# Replacements at a nanobody's interface with a Rieske protein

The target was a Rieske (2Fe-2S) protein from Gammaproteobacteria, or possibly one domain of it, and the binder was a 118-residue nanobody. Every structure and binding effect described here was computed rather than measured.

Target sequence: MERELCALADIPDGGTRGIRLQPGARYADLVLARRGAQVYAYRNSCPHTGAPMERESGDDDFLDYQGLHIQCGIHAAIFRFEDGFCLWGPCARRRLEAVAVRIDDGRVIALDVRPWLRD

Starting nanobody: EVQLVESGGGLVQPGGSLRLSCTASGMISDSYNMGWYRQAPGNQRELAATIFGDGSTLYADSVKGRFTISRDKNTVYLQMNSLKPEDTAVYYCHLIQEINPYTIGQYWGQGTQVTVSS

The target's site included hydrophobic strand residues Ala76, Ile78, Phe85, Leu87 and Trp88, along with polar residues such as Asp64, His69, Arg80, Asp83 and Arg93. Numbering is sequential along each chain and follows no antibody scheme. A script made each candidate from the incumbent, the best design up to that point.

## CDR1 and CDR3 around target Trp88

The first candidate carried Y32F/P101H. Binder Tyr32 in CDR1 had grazed target Trp88, and Pro101 in CDR3 had grazed target His75. In the computational screen, the pair was predicted to weaken binding. No reliable pose emerged to explain the loss, and the starting design remained the incumbent.

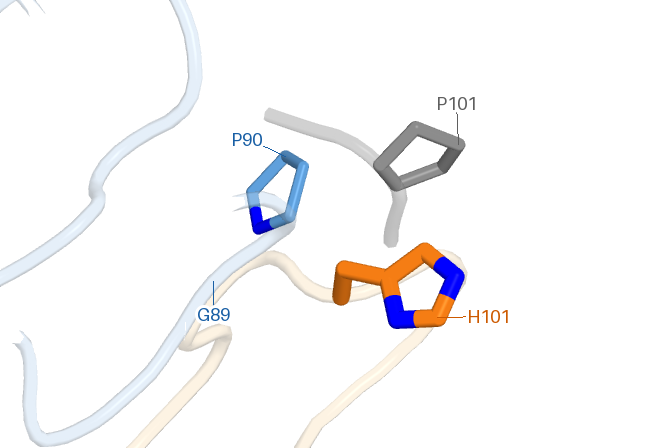
P101H laid onto the earlier design's pose, with the old side chain gray, the new one orange, and target Gly89 and Pro90 blue. Dashes in these pictures mark polar contacts in a single prediction; the text follows the consensus of the predictions, so the two can differ.

E98D shortened a CDR3 glutamate that had made only marginal contact with target Trp88. Once it was introduced, the modelled interaction strengthened. Asp98 packed against Trp88 and hydrogen-bonded to it, suggesting that the shorter side chain held its carboxylate better placed for the indole NH. E98D was carried forward.

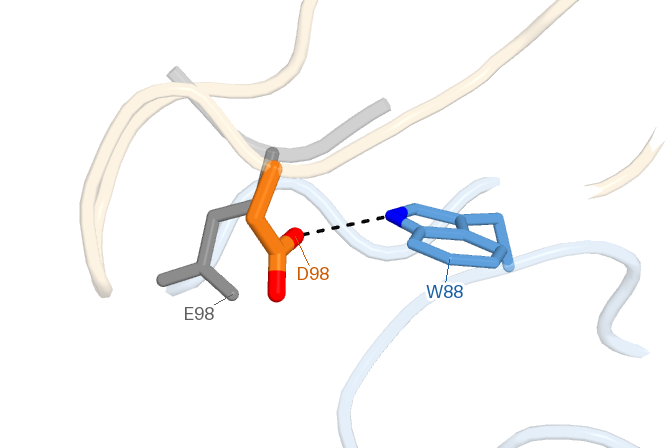
E98D beside target Trp88.

I96F put an aromatic ring in CDR3 where isoleucine had rested against target Ile78 and Trp88. On this prediction, it would make binding much weaker. The candidate could not be placed confidently and was dropped. The larger side chain may have been hard to accommodate in this particular design, but there were no contacts to confirm that.

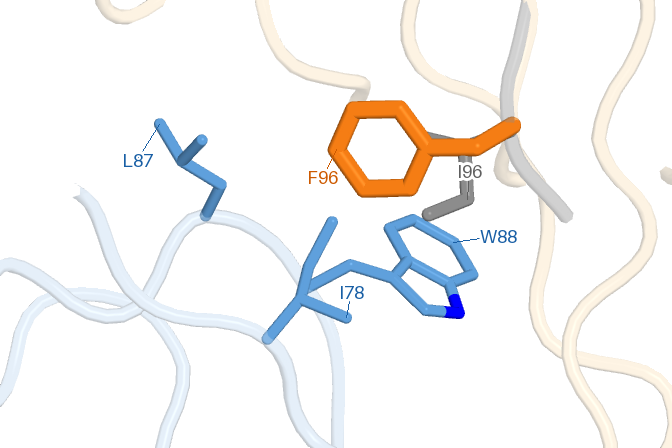
I96F laid onto the earlier design's pose, near target Ile78, Leu87 and Trp88.

## CDR2 and the surrounding loops

S31R/F52I/S56G/Q106I altered all three binding loops. Ser31 had brushed target Trp88, Phe52 had packed against target Arg93, and Ser56 and Gln106 had hydrogen-bonded to target Arg93 and Asp64, respectively. The variant showed greatly reduced predicted binding and gave no trustworthy pose. Removing a ring and two hydrogen-bonding side chains was a plausible cause, though no single replacement could be blamed.

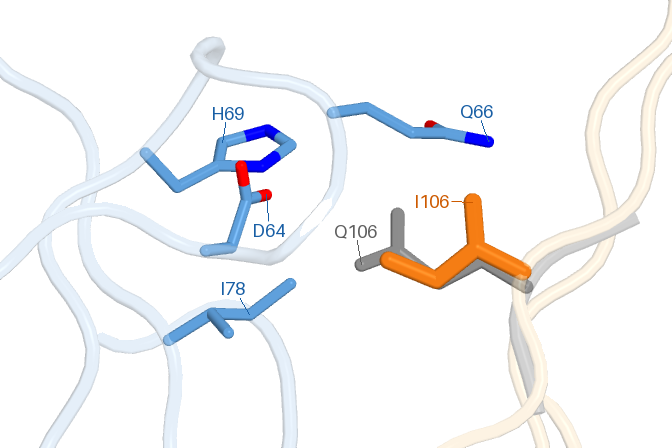
Q106I among target Asp64, Gln66, His69 and Ile78.

T50L/L58Y changed two CDR2 residues: Thr50 had no consistent partner, while Leu58 had lain against target Arg80 and Phe85. Applied to the incumbent, the pair yielded a tighter predicted binder and was kept. Leu50 reached target Leu87, and Tyr58 retained the old packing while adding hydrogen bonds to target Arg80 and Asp83. Either replacement could have helped by covering more of the hydrophobic strand.

Elsewhere, binder Gln106 gained a backbone hydrogen bond to target Tyr65 and contact with Gln66. Binder Tyr102 lost its contact with target His75, and binder Glu46 came near the like-charged target Glu82.

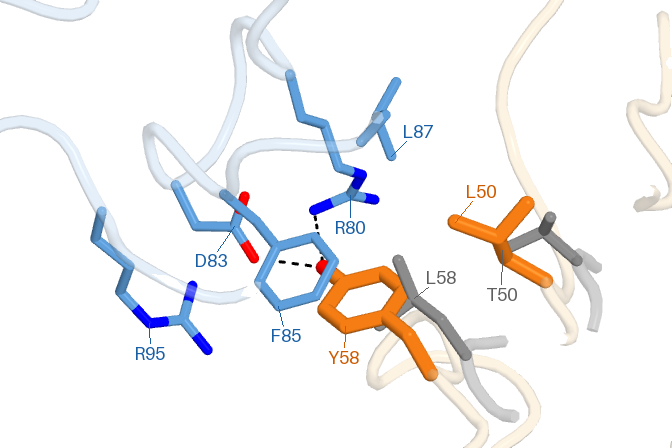
T50L/L58Y with target Arg80, Asp83, Phe85, Leu87 and Arg95.

S56D placed a negative charge where serine had hydrogen-bonded to target Arg93. The screen predicted stronger binding. Asp56 formed a salt bridge with the arginine, and this firmer engagement probably explained the gain, which came despite binder Gln106 losing its backbone bond to target Tyr65. This candidate became the incumbent.

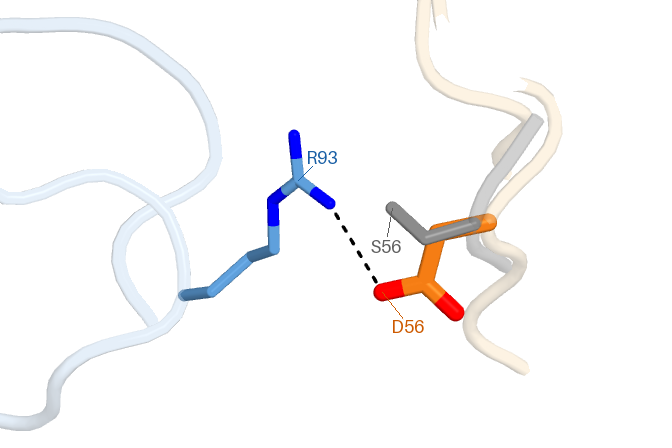
S56D beside target Arg93.

The next candidate was S31Y/F52E/D54E/I96E. Ser31 had skimmed target Trp88, and Asp54 had formed a salt bridge with target Arg93. Phe52 had packed against target Phe85 and Arg93, and Ile96 against target Ile78 and Trp88. With these replacements in place, the computed interaction weakened sharply, and no dependable pose was found. Putting carboxylates at two hydrophobic contacts was likely costly, although their effects were not isolated.

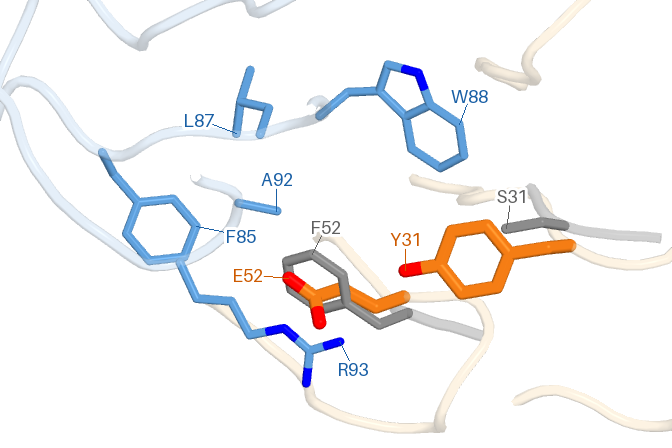
S31Y/F52E laid onto the earlier design's pose, with target Phe85, Leu87, Trp88, Ala92 and Arg93.

## CDR2 opposite target Arg93 and Phe85

D54E alone lengthened the binder aspartate that was salt-bridged to target Arg93. By this prediction, it would make binding weaker. Glu54 kept the charge but hardly met the arginine, which suggested that the bridge depended on side-chain length as well. Asp54 stayed.

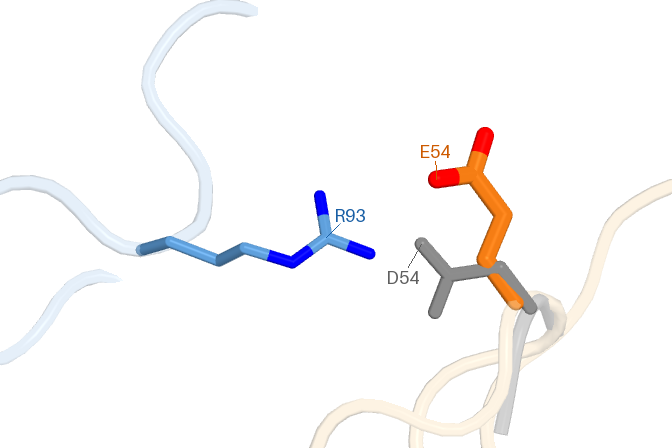
D54E near target Arg93.

Y58F removed the hydroxyl from a tyrosine that had hydrogen-bonded to target Arg80 and Asp83 and packed against Arg80 and Phe85. The variant showed essentially unchanged predicted binding. Phe58 lost both bonds but kept the packing, so the ring appeared to matter more than the hydroxyl, whose bonds may only have replaced those to water. The incumbent kept Tyr58.

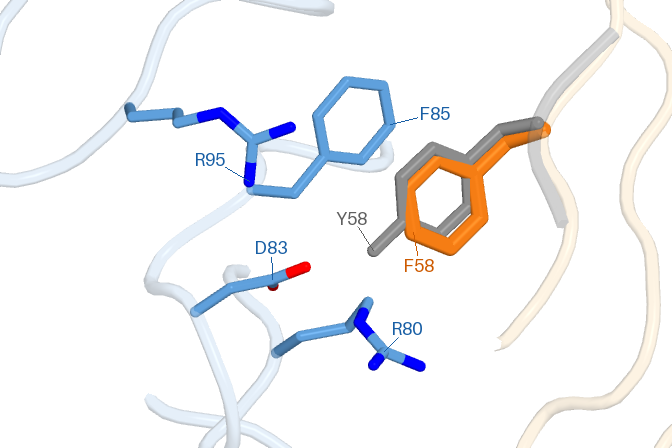
Y58F with target Arg80, Asp83, Phe85 and Arg95.

D54N exchanged the aspartate paired with target Arg93 for a neutral amide of similar size. Applied to the incumbent, it yielded a looser predicted binder. Asn54 made only slight contact with Arg93, and new packing between binder Asp56 and that arginine did not compensate. Together with D54E, this implied that position 54 needed both the charge and the short reach of aspartate.

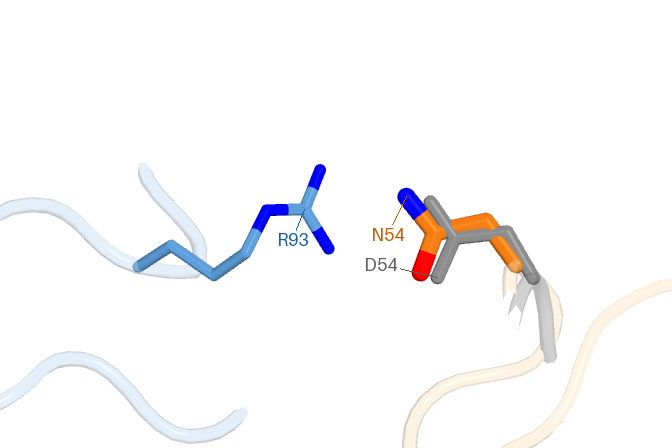
D54N near target Arg93.

D56Y replaced the binder's other salt-bridge partner of target Arg93. In the screen, it was predicted to leave binding about the same. Tyr56 lay against the arginine, and contact between an aromatic ring and a cation may have made up for the lost bridge. Asp56 was retained.

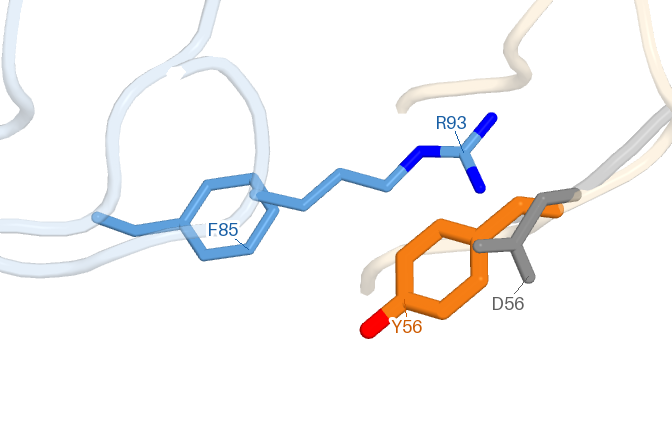
D56Y with target Phe85 and Arg93.

D56T/Y58H changed that same Arg93-bridging aspartate together with the tyrosine contacting target Arg80, Asp83 and Phe85. Once both were introduced, the modelled interaction weakened. Thr56 offered Arg93 only a hydrogen bond, while His58 kept the Asp83 bond and Phe85 packing but lost Arg80. Poorer engagement of either arginine could have been responsible.

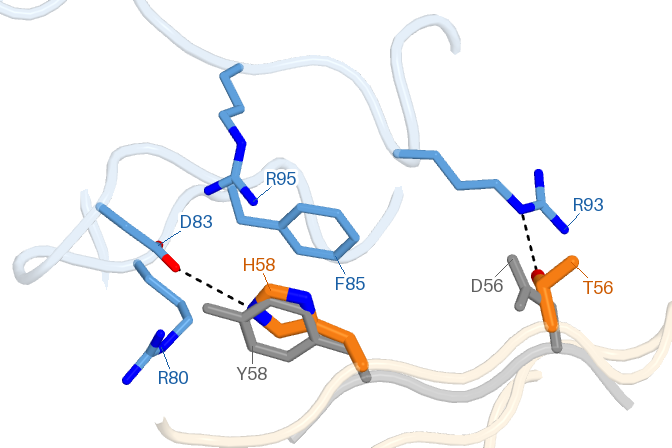
D56T/Y58H with target Arg80, Asp83, Phe85, Arg93 and Arg95.

## The loops across the target's hydrophobic strands

T103D added a charge in CDR3 where threonine had just reached target Ala76. On this prediction, binding would be little different. Asp103 was equally peripheral, probably leaving its charge in solvent, and the incumbent stood.

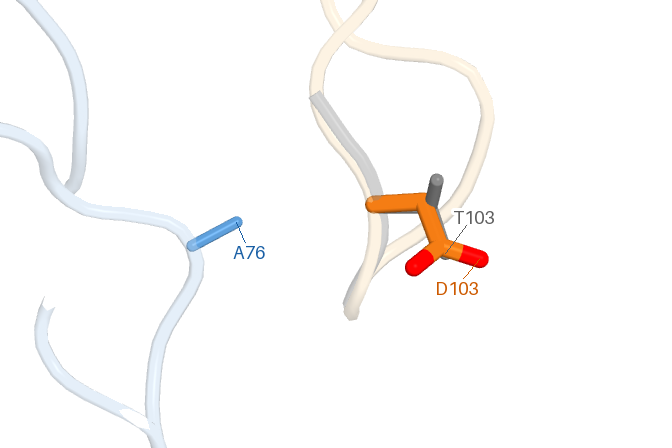
T103D near target Ala76.

Y32Q/D56S/Y58F/I104M spanned the site. Tyr32 had grazed target Trp88, Asp56 had bridged to target Arg93, Tyr58 had engaged target Arg80, Asp83 and Phe85, and Ile104 had covered target Ala76, Ala77 and Trp88. The variant showed much poorer predicted binding.

Gln32 had no stable contact, Ser56 made a hydrogen bond in place of the bridge, Phe58 kept only its packing, and Met104 lay against target Ile78 and Trp88. Binder Leu50 and Gln106 also lost their packing against target Leu87 and Gln66, respectively. Since Y58F alone had been neutral, the cost probably came from the other replacements or their combination.

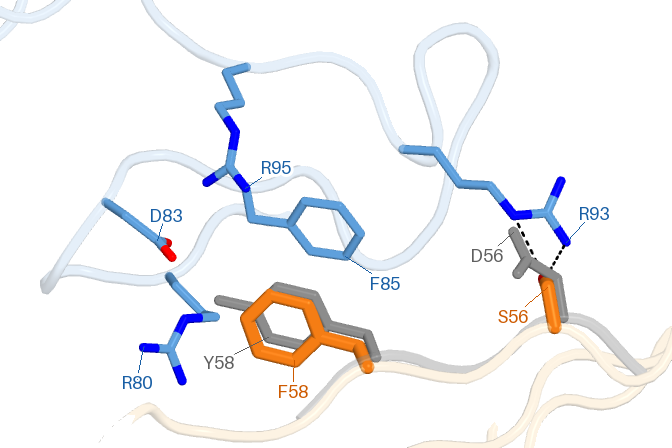
D56S/Y58F with target Arg80, Asp83, Phe85, Arg93 and Arg95.

N33A/F52Y/D54N/P101A followed. Asn33 had hydrogen-bonded to the backbone of target Leu87 and packed against Trp88. Phe52 had contacted target Phe85 and Arg93, Asp54 had bridged to that arginine, and Pro101 had brushed target Ala76. Applied together, the replacements yielded a looser predicted binder.

Ala33 kept only the Trp88 contact, while Tyr52 took over the backbone bond and shifted its packing to Leu87 and Trp88. Asn54 lost the bridge, Ala101 grazed target His75, and binder Ile104 left target Ala77. D54N had been unfavorable alone and may have accounted for the decline.

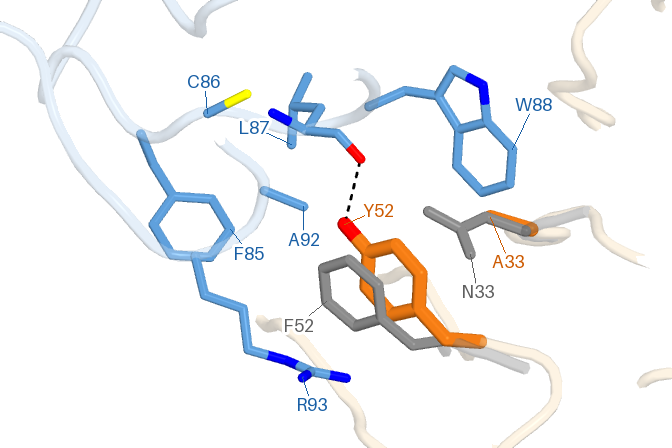
N33A/F52Y with target Phe85, Cys86, Leu87, Trp88, Ala92 and Arg93.

S31R/G55D/I96F/T103S combined three peripheral replacements with a central one. Ser31 and Thr103 had lightly touched target Trp88 and Ala76, respectively, Gly55 had no steady partner, and Ile96 had packed against target Ile78 and Trp88. The screen predicted stronger binding, and all four were carried forward.

Arg31 packed against Trp88, and Phe96 reached target Leu87 as well as Ile78 and Trp88, whereas Asp55 and Ser103 added no contacts. Binder Phe52 gained contact with Trp88, and binder Tyr102 regained target His75. Binder Asp98 and Ile104 lost packing against Trp88 and target Ala77, respectively. Broader coverage around Trp88 may have helped. However, I96F alone had fared very poorly in an earlier incumbent, so its effect seemed to depend on the surrounding sequence, in a way the contacts did not explain.

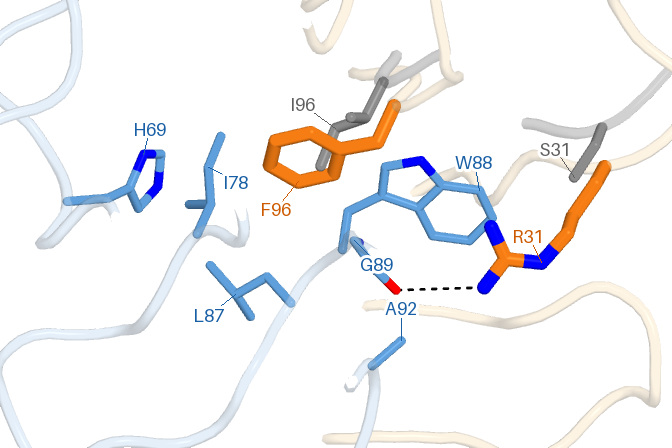
S31R/I96F with target His69, Ile78, Leu87, Trp88, Gly89 and Ala92.

N33H/F96Y enlarged two binder residues. Asn33 had contacted the target's Leu87 backbone and Trp88, and Phe96 had sat against target Ile78, Leu87 and Trp88. Once the pair was introduced, the computed interaction weakened greatly. His33 preserved the asparagine's contacts, but Tyr96 lost Leu87. Binder Leu50 also lost Leu87 and Phe52 lost Trp88, although Asp98 packed against Trp88 again. The added hydroxyl or the bulkier histidine may have disturbed this hydrophobic cluster.

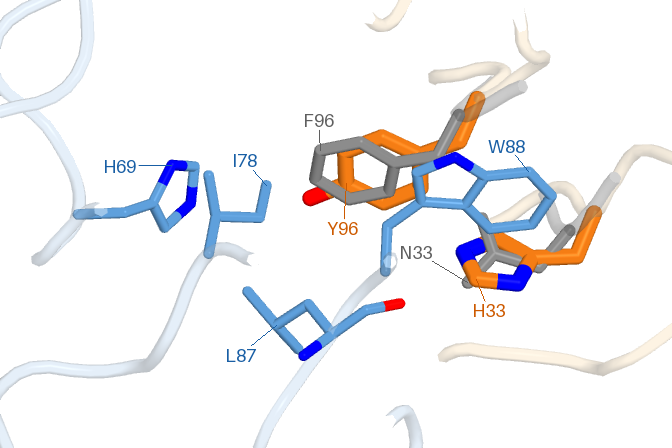
N33H/F96Y with target His69, Ile78, Leu87 and Trp88.

## The whole interface

The best design carried S31R/T50L/G55D/S56D/L58Y/I96F/E98D/T103S. It was predicted to bind far better than the starting nanobody, with a confidently modelled interface.

Final nanobody: EVQLVESGGGLVQPGGSLRLSCTASGMISDRYNMGWYRQAPGNQRELAALIFGDDDTYYADSVKGRFTISRDKNTVYLQMNSLKPEDTAVYYCHLFQDINPYSIGQYWGQGTQVTVSS

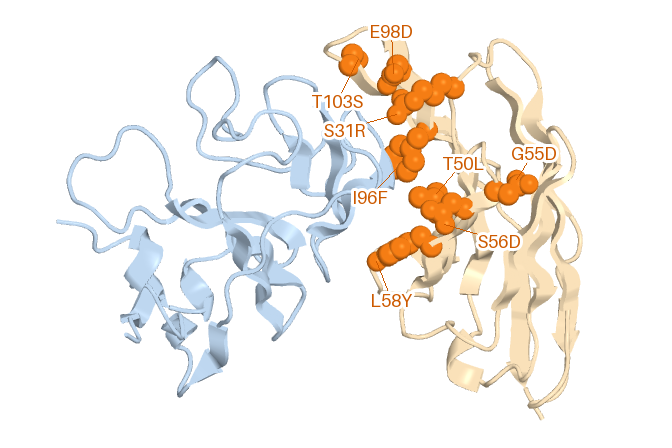
The final complex, with the target pale blue, the binder pale orange, and side chains that differ from the start as orange spheres.

The predictions favored hydrophobic coverage of target Ile78, Phe85, Leu87 and Trp88, supplied by binder Leu50, Phe52, Phe96 and Ile104. Beside that patch, binder Asn33 and Asp98 provided short hydrogen-bonding side chains. Binder Tyr37, Gln44, Gln106 and Trp108 also made contacts, though none was tested alone. Opposite target Arg93, the predictions favored aspartate at binder position 54 and aspartate or tyrosine at 56. Position 58 accepted tyrosine or phenylalanine against target Arg80 and Phe85, and position 103 tolerated change.

They disfavored lengthening or neutralizing Asp54, as well as combinations that removed the ring at 52 or added polarity at 96. Phenylalanine at 96 was favored only alongside other replacements, so the predictions gave no support for transferring it alone.